User: The target is a LysR substrate-binding domain-containing protein from Rhodobacterales.

Target sequence: MKEAHYTDCFETPVSAPVSLAAFIRAFYTQPLFKAERLVLRIAARQPSTDAEVQALADGQADAFAVWSVSGRNEQELLMADRSGRTLSWLMADAGHLRFGSVVVPERTKLGKLTLGPVFHSLLSAHKVYSRALLSGAVRRVQPD

Starting minibinder sequence: DDDDDEKEVLIAFALNIIYRFLYQMDDSEETVKKASKFLRDFAKFRRDNGDLSLESVVKWLIKWIRDNLSDLNQ

Here is the predicted structure of the unmutated complex.
Amino acid sequence: MKEAHYTDCFETPVSAPVSLAAFIRAFYTQPLFKAERLVLRIAARQPSTDAEVQALADGQADAFAVWSVSGRNEQELLMADRSGRTLSWLMADAGHLRFGSVVVPERTKLGKLTLGPVFHSLLSAHKVYSRALLSGAVRRVQPD
Amino acid sequence: DDDDDEKEVLIAFALNIIYRFLYQMDDSEETVKKASKFLRDFAKFRRDNGDLSLESVVKWLIKWIRDNLSDLNQ
């Protein structure tokens, strides 16, 4: 059987161009993501700071909390978690902001690649959360 | 209703956070049982706490993780 990665991409239009750096800052400092960072700090002892977000956004860092940069250009950031099994993708172009995820399957004892029952049971929540994070970032980058 | 939308996001937040911890574990029957227990415990928490807020969900999640995923608490 061929290997299958889970991939998704959510997008929203923006009324004015947004740089990748501004999108990264908005995405990782929004209240919802700060709540995730707080849980990680306390329950997983994985702290992160807004200064570290700024350094990531400015292209001056290749890691942030549990994530490391797998690739970056002027429009896109791809990061992998410590396990390499989940990746986050952020993109800013002239008219849209995009956020997506990649989940790498694991081999079963029979050699078949699968995403596993925990992933499948939580997939709809992942999509809701992903849309919420994108929406929150969009609200933070729009001028008042 | 805007309150229902906010509640849906908080539920999705909680489920996504627990996925992050459980996915770092294997896909064993034990890990699946912990996911099922989480769903039951979180449903009870939501029933018992009508005023669901980000703060209350965060506090509850941290306690649940410590109580049920003690191998990650070093």

All structures and effects on binding discussed here come from computation, not from measurement.

What does the first trial, N73T in the binder, do?

Advisor: Predicted binding is essentially unchanged. Asn73, in the binder's C-terminal tail, only grazes the target's Arg45. Thr73 makes a backbone hydrogen bond to that residue, but with no clear benefit, so the starting sequence remains the working design.

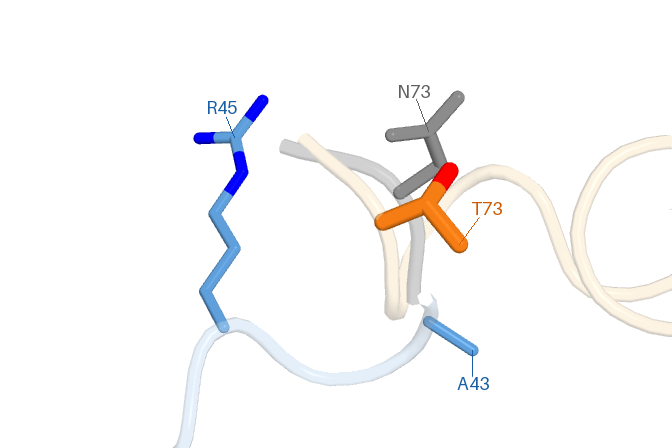
N73T beside target Ala43 and Arg45, with the old side chain gray, the new one orange and target residues blue. Throughout, dashed lines are the polar contacts of just the one model drawn; only those that persist from model to model count as bonds in the text.

User: What about L15I, in the binder's first helix?

Advisor: It is predicted to bind about as tightly as the working design. Leucine and isoleucine both rest against the target's Leu122 and Ala125, and this nonpolar surface seems to accept either branching pattern. Leu15 stays.

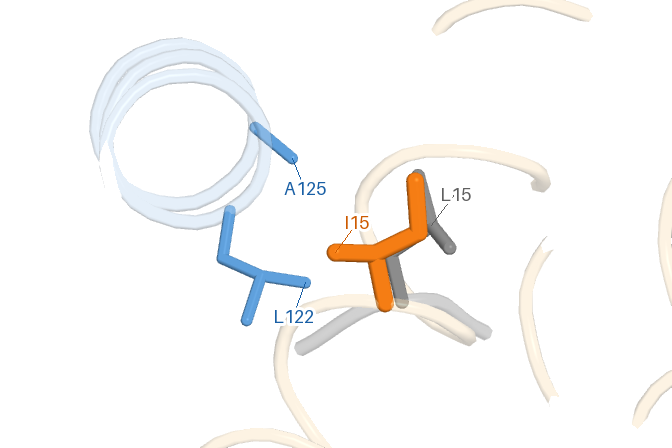
L15I with target Leu122 and Ala125.

User: And L15M at the same position?

Advisor: The prediction again shows no real change. The flexible, nonpolar methionine keeps the contacts with target Leu122 and Ala125. The binder's Tyr19 loses touch with target Val118, at no evident cost. The substitution is not kept.

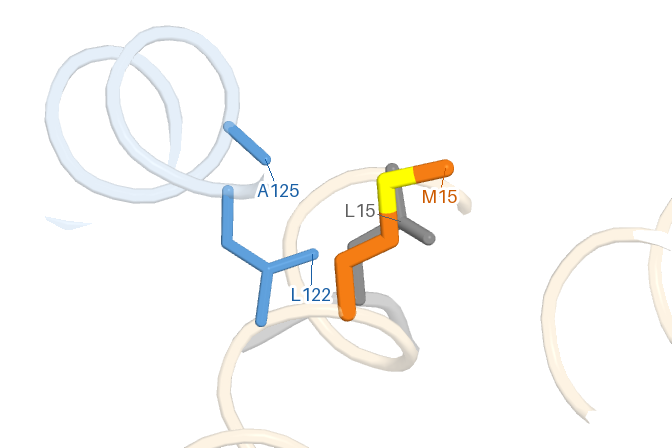
L15M beside target Leu122 and Ala125.

User: What happens with Q74W, at the binder's C-terminus?

Advisor: It is predicted to boost binding. Gln74 has no lasting contact with the target, whereas Trp74 lies against target Ala44, Gln46 and Val66. The broad indole ring probably anchors the tail by covering surface that glutamine leaves unused. Trp74 joins the working design.

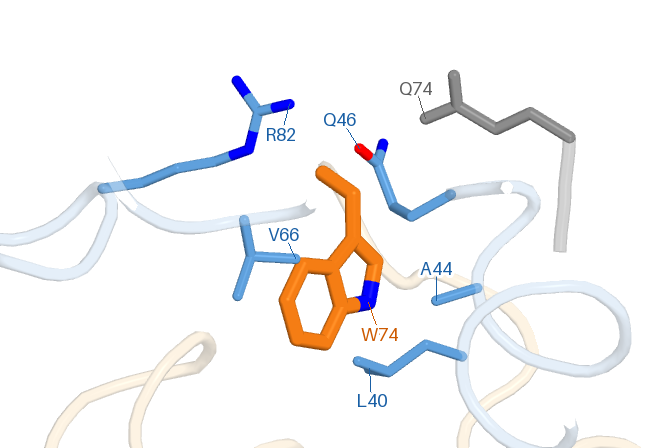
Q74W, with the old binder overlaid on the new pose, near target Leu40, Ala44, Gln46, Val66 and Arg82.

User: How does L54M, in the third helix, compare with that design?

Advisor: Predicted binding holds level. Either side chain meets the target's Ala35, so one nonpolar contact replaces another. The binder's Leu61 also picks up a contact with target Val39, without a clear gain. Leu54 is retained.

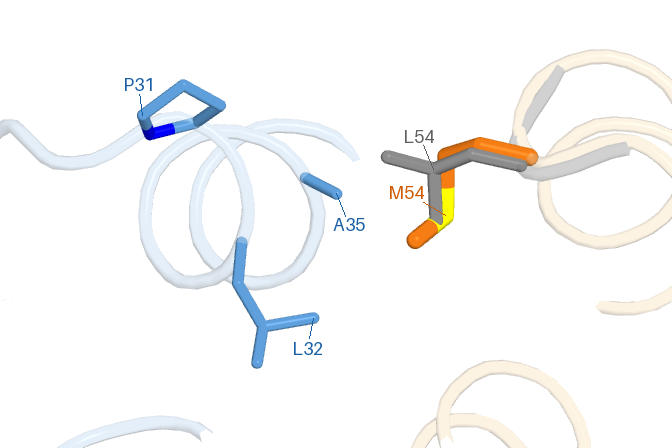
L54M with target Pro31, Leu32 and Ala35.

User: What does F21Y do in the first helix?

Advisor: This variant is predicted to bind more weakly. Phe21 covers a nonpolar patch formed by target Val39, Leu40, Ala43 and Ala44. Tyr21 keeps the alanines and hydrogen-bonds to the backbone of Ala44, but loses Val39 and Leu40. Elsewhere, binder Leu61 gains contact with target Val39, while binder Arg20 and Tyr23 lose their packing against target Trp67 and Thr86, respectively. Accommodating the hydroxyl may cost more in packing than its bond returns. Phe21 stays.

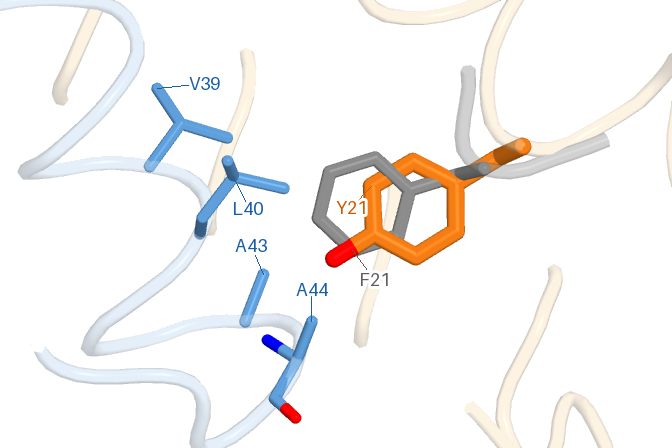
F21Y with target Val39, Leu40, Ala43 and Ala44.

User: And F21S?

Advisor: Serine is predicted to diminish binding. Small and polar, it makes no persistent target contact, presumably leaving the patch under the phenyl ring uncovered. Binder Leu61 again gains target Val39, and binder Tyr23 loses target Thr86. The working design keeps Phe21.

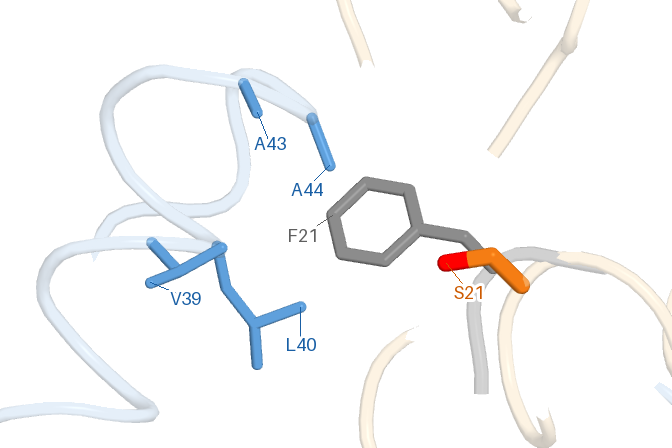
F21S near target Val39, Leu40, Ala43 and Ala44.

User: What comes of D27T, in the loop after the first helix?

Advisor: It makes little difference to predicted binding. Asp27 only skims the target's Arg85, Glu106, Leu115 and Gly116, and Thr27 has no stable contact. Those glancing encounters appear to contribute little, and Asp27 remains.

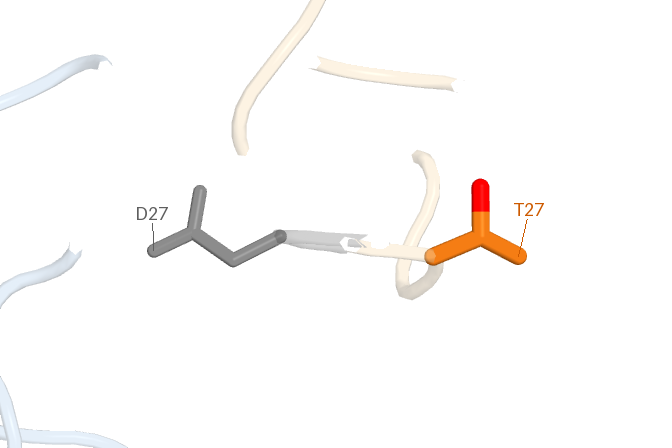
D27T, with the old binder overlaid on the new pose and no target residue close enough to draw.

User: How about S28E, in the second helix?

Advisor: The design is predicted to bind more tightly. Ser28 has no sustained target contact, and the longer Glu28 just reaches target Thr108 and Pro117. Such faint contacts do not explain the gain. Glu28 is carried forward alongside Trp74.

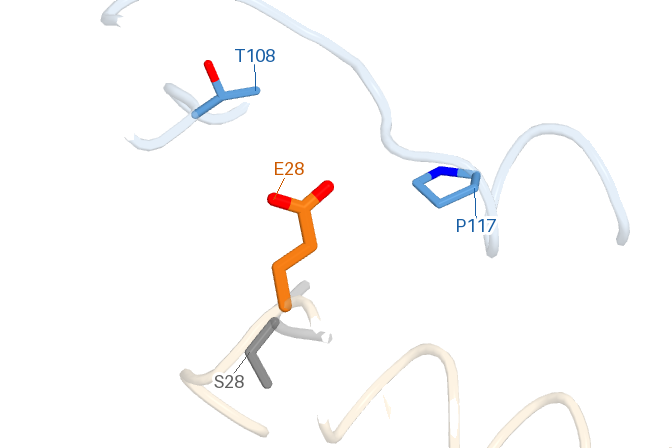
S28E with target Thr108 and Pro117.

User: And S36K, further along that helix?

Advisor: Binding is predicted to stay about the same. Neither serine nor lysine engages the target consistently, so the added positive charge seems to have no partner there. Ser36 stays.

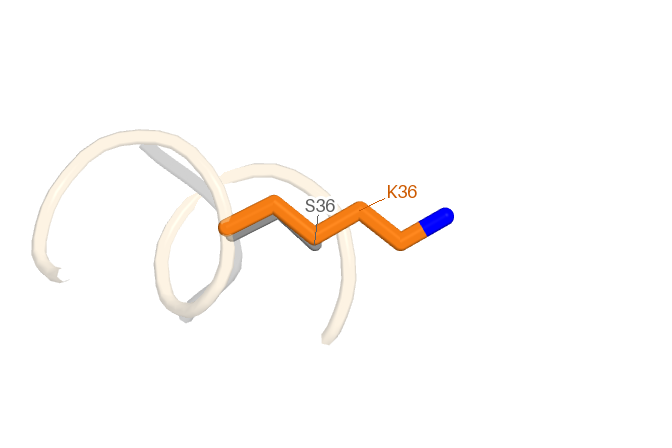
S36K, with no target residue near enough to be shown.

User: What is the effect of N73I in the tail?

Advisor: It is predicted to diminish binding. In the current working design Asn73 has no settled target contact, and Ile73 only brushes target Ala43 and Ala44, which does not account for the loss. Threonine is neutral here in the earlier trial, but that design lacks Trp74 and Glu28, so the comparison is indirect. Asn73 is kept.

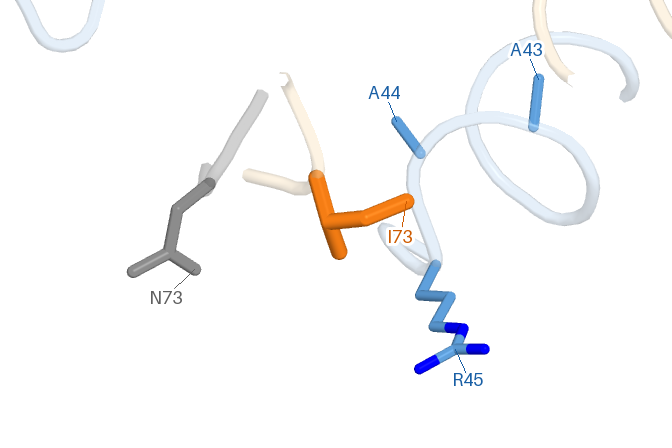
N73I near target Ala43, Ala44 and Arg45.

User: Back in the first helix, what does F21V do?

Advisor: With valine, the design is predicted to bind more weakly. Of the patch that Phe21 covers, Val21 manages only a light touch on target Leu40, and binder Trp74 loses contact with target Val66. Together with the tyrosine and serine trials, this suggests that the site needs both reach and a nonpolar tip. Phe21 offers both and remains.

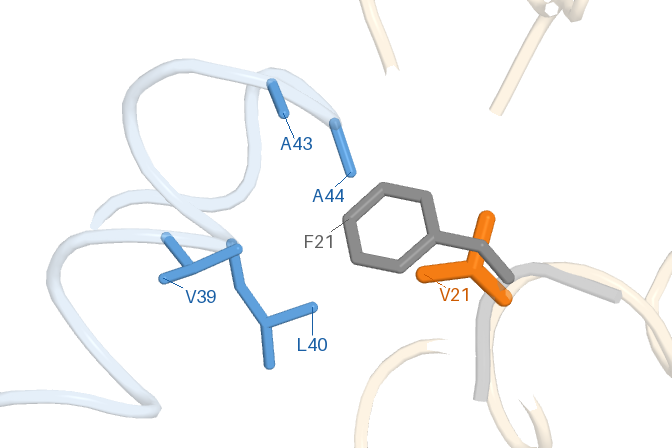
F21V beside target Val39, Leu40, Ala43 and Ala44.

User: And I17V, one helical turn earlier?

Advisor: No appreciable change in binding is predicted. Valine is a carbon smaller but still sits against target Glu36 and Val39, as isoleucine does, so that carbon appears dispensable. The working design retains Ile17.

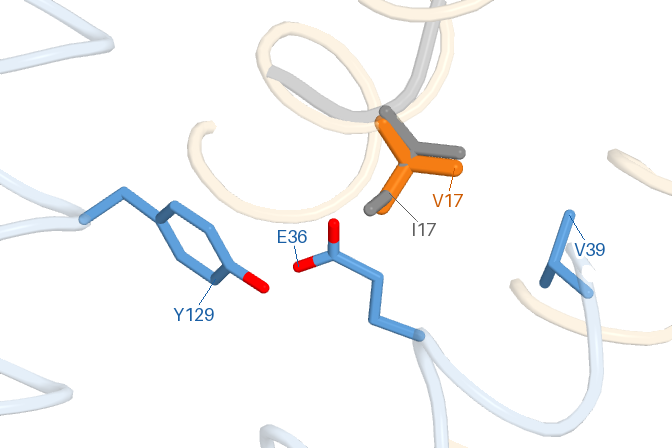
I17V with target Glu36, Val39 and Tyr129.

User: What about R20T in the same helix?

Advisor: Predicted binding is comparable. Arg20 lies against target Glu36 and Trp67 and forms a salt bridge with Glu36, while Thr20 holds none of these contacts. One possible reason the loss matters so little is that a salt bridge often only repays the cost of stripping water from its charges. Arg20 stays.

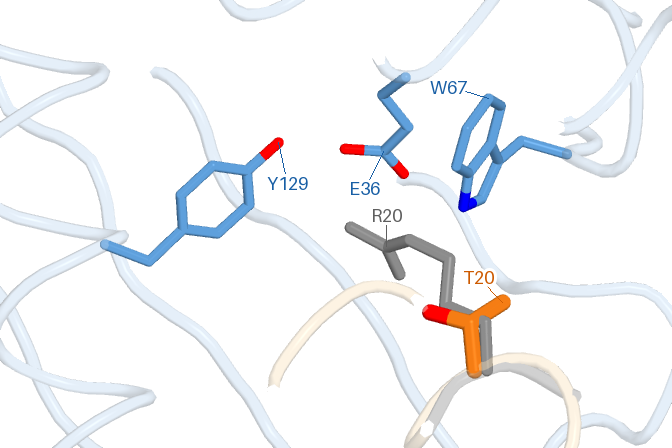
R20T with target Glu36, Trp67 and Tyr129.

User: How does L61K, in the third helix, fare?

Advisor: The substitution is predicted to diminish binding. Leu61 rests on target Val39, which Lys61 scarcely contacts. The binder's first helix also changes partners: Asn16 loses its hydrogen bond to target His126, Ile17 loses target Glu36, Tyr19 trades target Leu122 for His126, and Ile18 picks up Leu122. A charge at this nonpolar site may disturb how the helices sit on the target. Leu61 is retained.

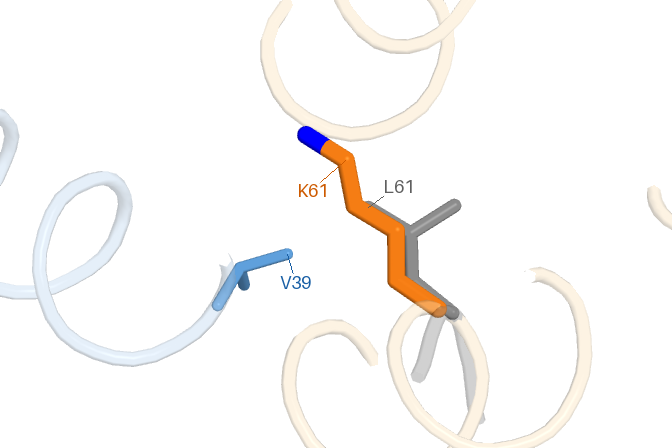
L61K beside target Val39.

User: And R66Q, also in the third helix?

Advisor: It leaves predicted binding much as it is. Arginine and glutamine both make only marginal contact with target Ile42, so the charge seems unimportant at this edge. Arg66 remains.

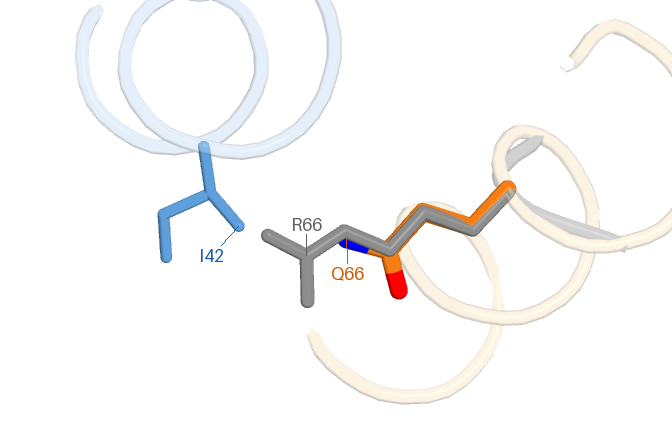
R66Q beside target Ile42.

User: What does L15V do in the first helix?

Advisor: The variant is predicted to bind about equally well. Valine, though shorter than leucine, still meets target Leu122 and Ala125. As with isoleucine and methionine, the exact nonpolar shape seems to matter little. Leu15 stays.

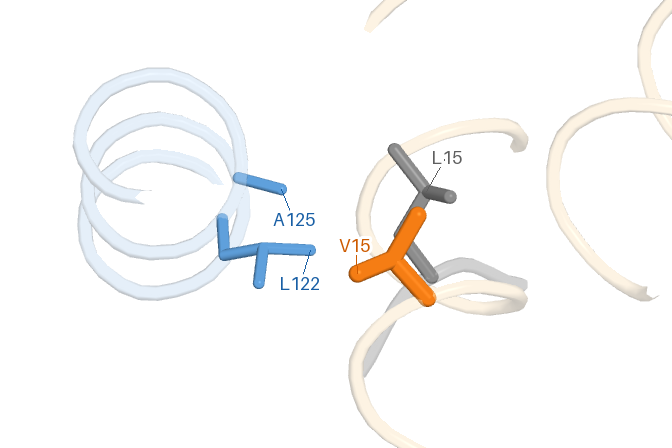
L15V with target Leu122 and Ala125.

User: Which design is best overall, and what does this target want from a binder?

Advisor: The best design carries Q74W and S28E and is predicted to bind more tightly than the start, with a confidently modelled interface.

Final sequence: DDDDDEKEVLIAFALNIIYRFLYQMDDEEETVKKASKFLRDFAKFRRDNGDLSLESVVKWLIKWIRDNLSDLNW

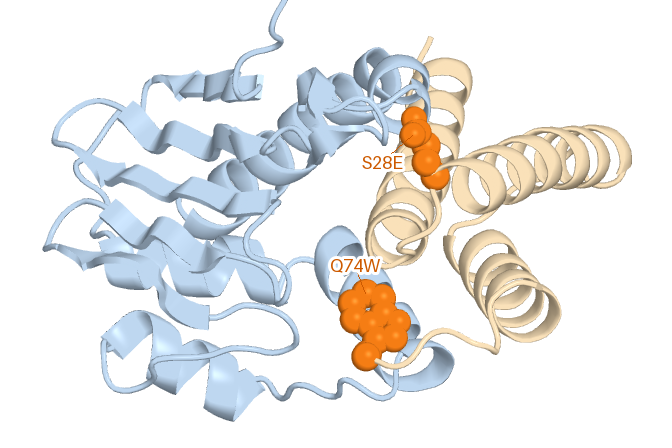
The whole final complex, with the target pale blue, the binder pale orange and side chains that differ from the start as orange spheres.

The predictions favor a largely nonpolar face against the target's helices. Binder Phe13, Ile17 and Phe21, with Val58, Leu61, Ile62 and Ile65, cover the target stretch from Leu32 to Ala44. Binder Ala12, Leu15 and Tyr19 meet the stretch from Val118 to Tyr129. Binder Asn16 hydrogen-bonds to target Ala125 and His126, and binder Tyr23 to target Arg85 and Val104, though no trial substitutes either.

Among the positions tried, the predictions favor phenylalanine at 21, leucine over lysine at 61, and a large aromatic at 74, where tryptophan meets target Ala44, Gln46 and Val66 and makes a backbone hydrogen bond to Arg82. They also favor glutamate at 28, for reasons the contacts leave unclear. Position 15 accepts several nonpolar side chains, 17 accepts valine and 54 methionine, while the salt bridge at 20 appears optional. They argue against shrinking Phe21 or adding a hydroxyl to it, placing lysine at 61, or putting isoleucine at 73.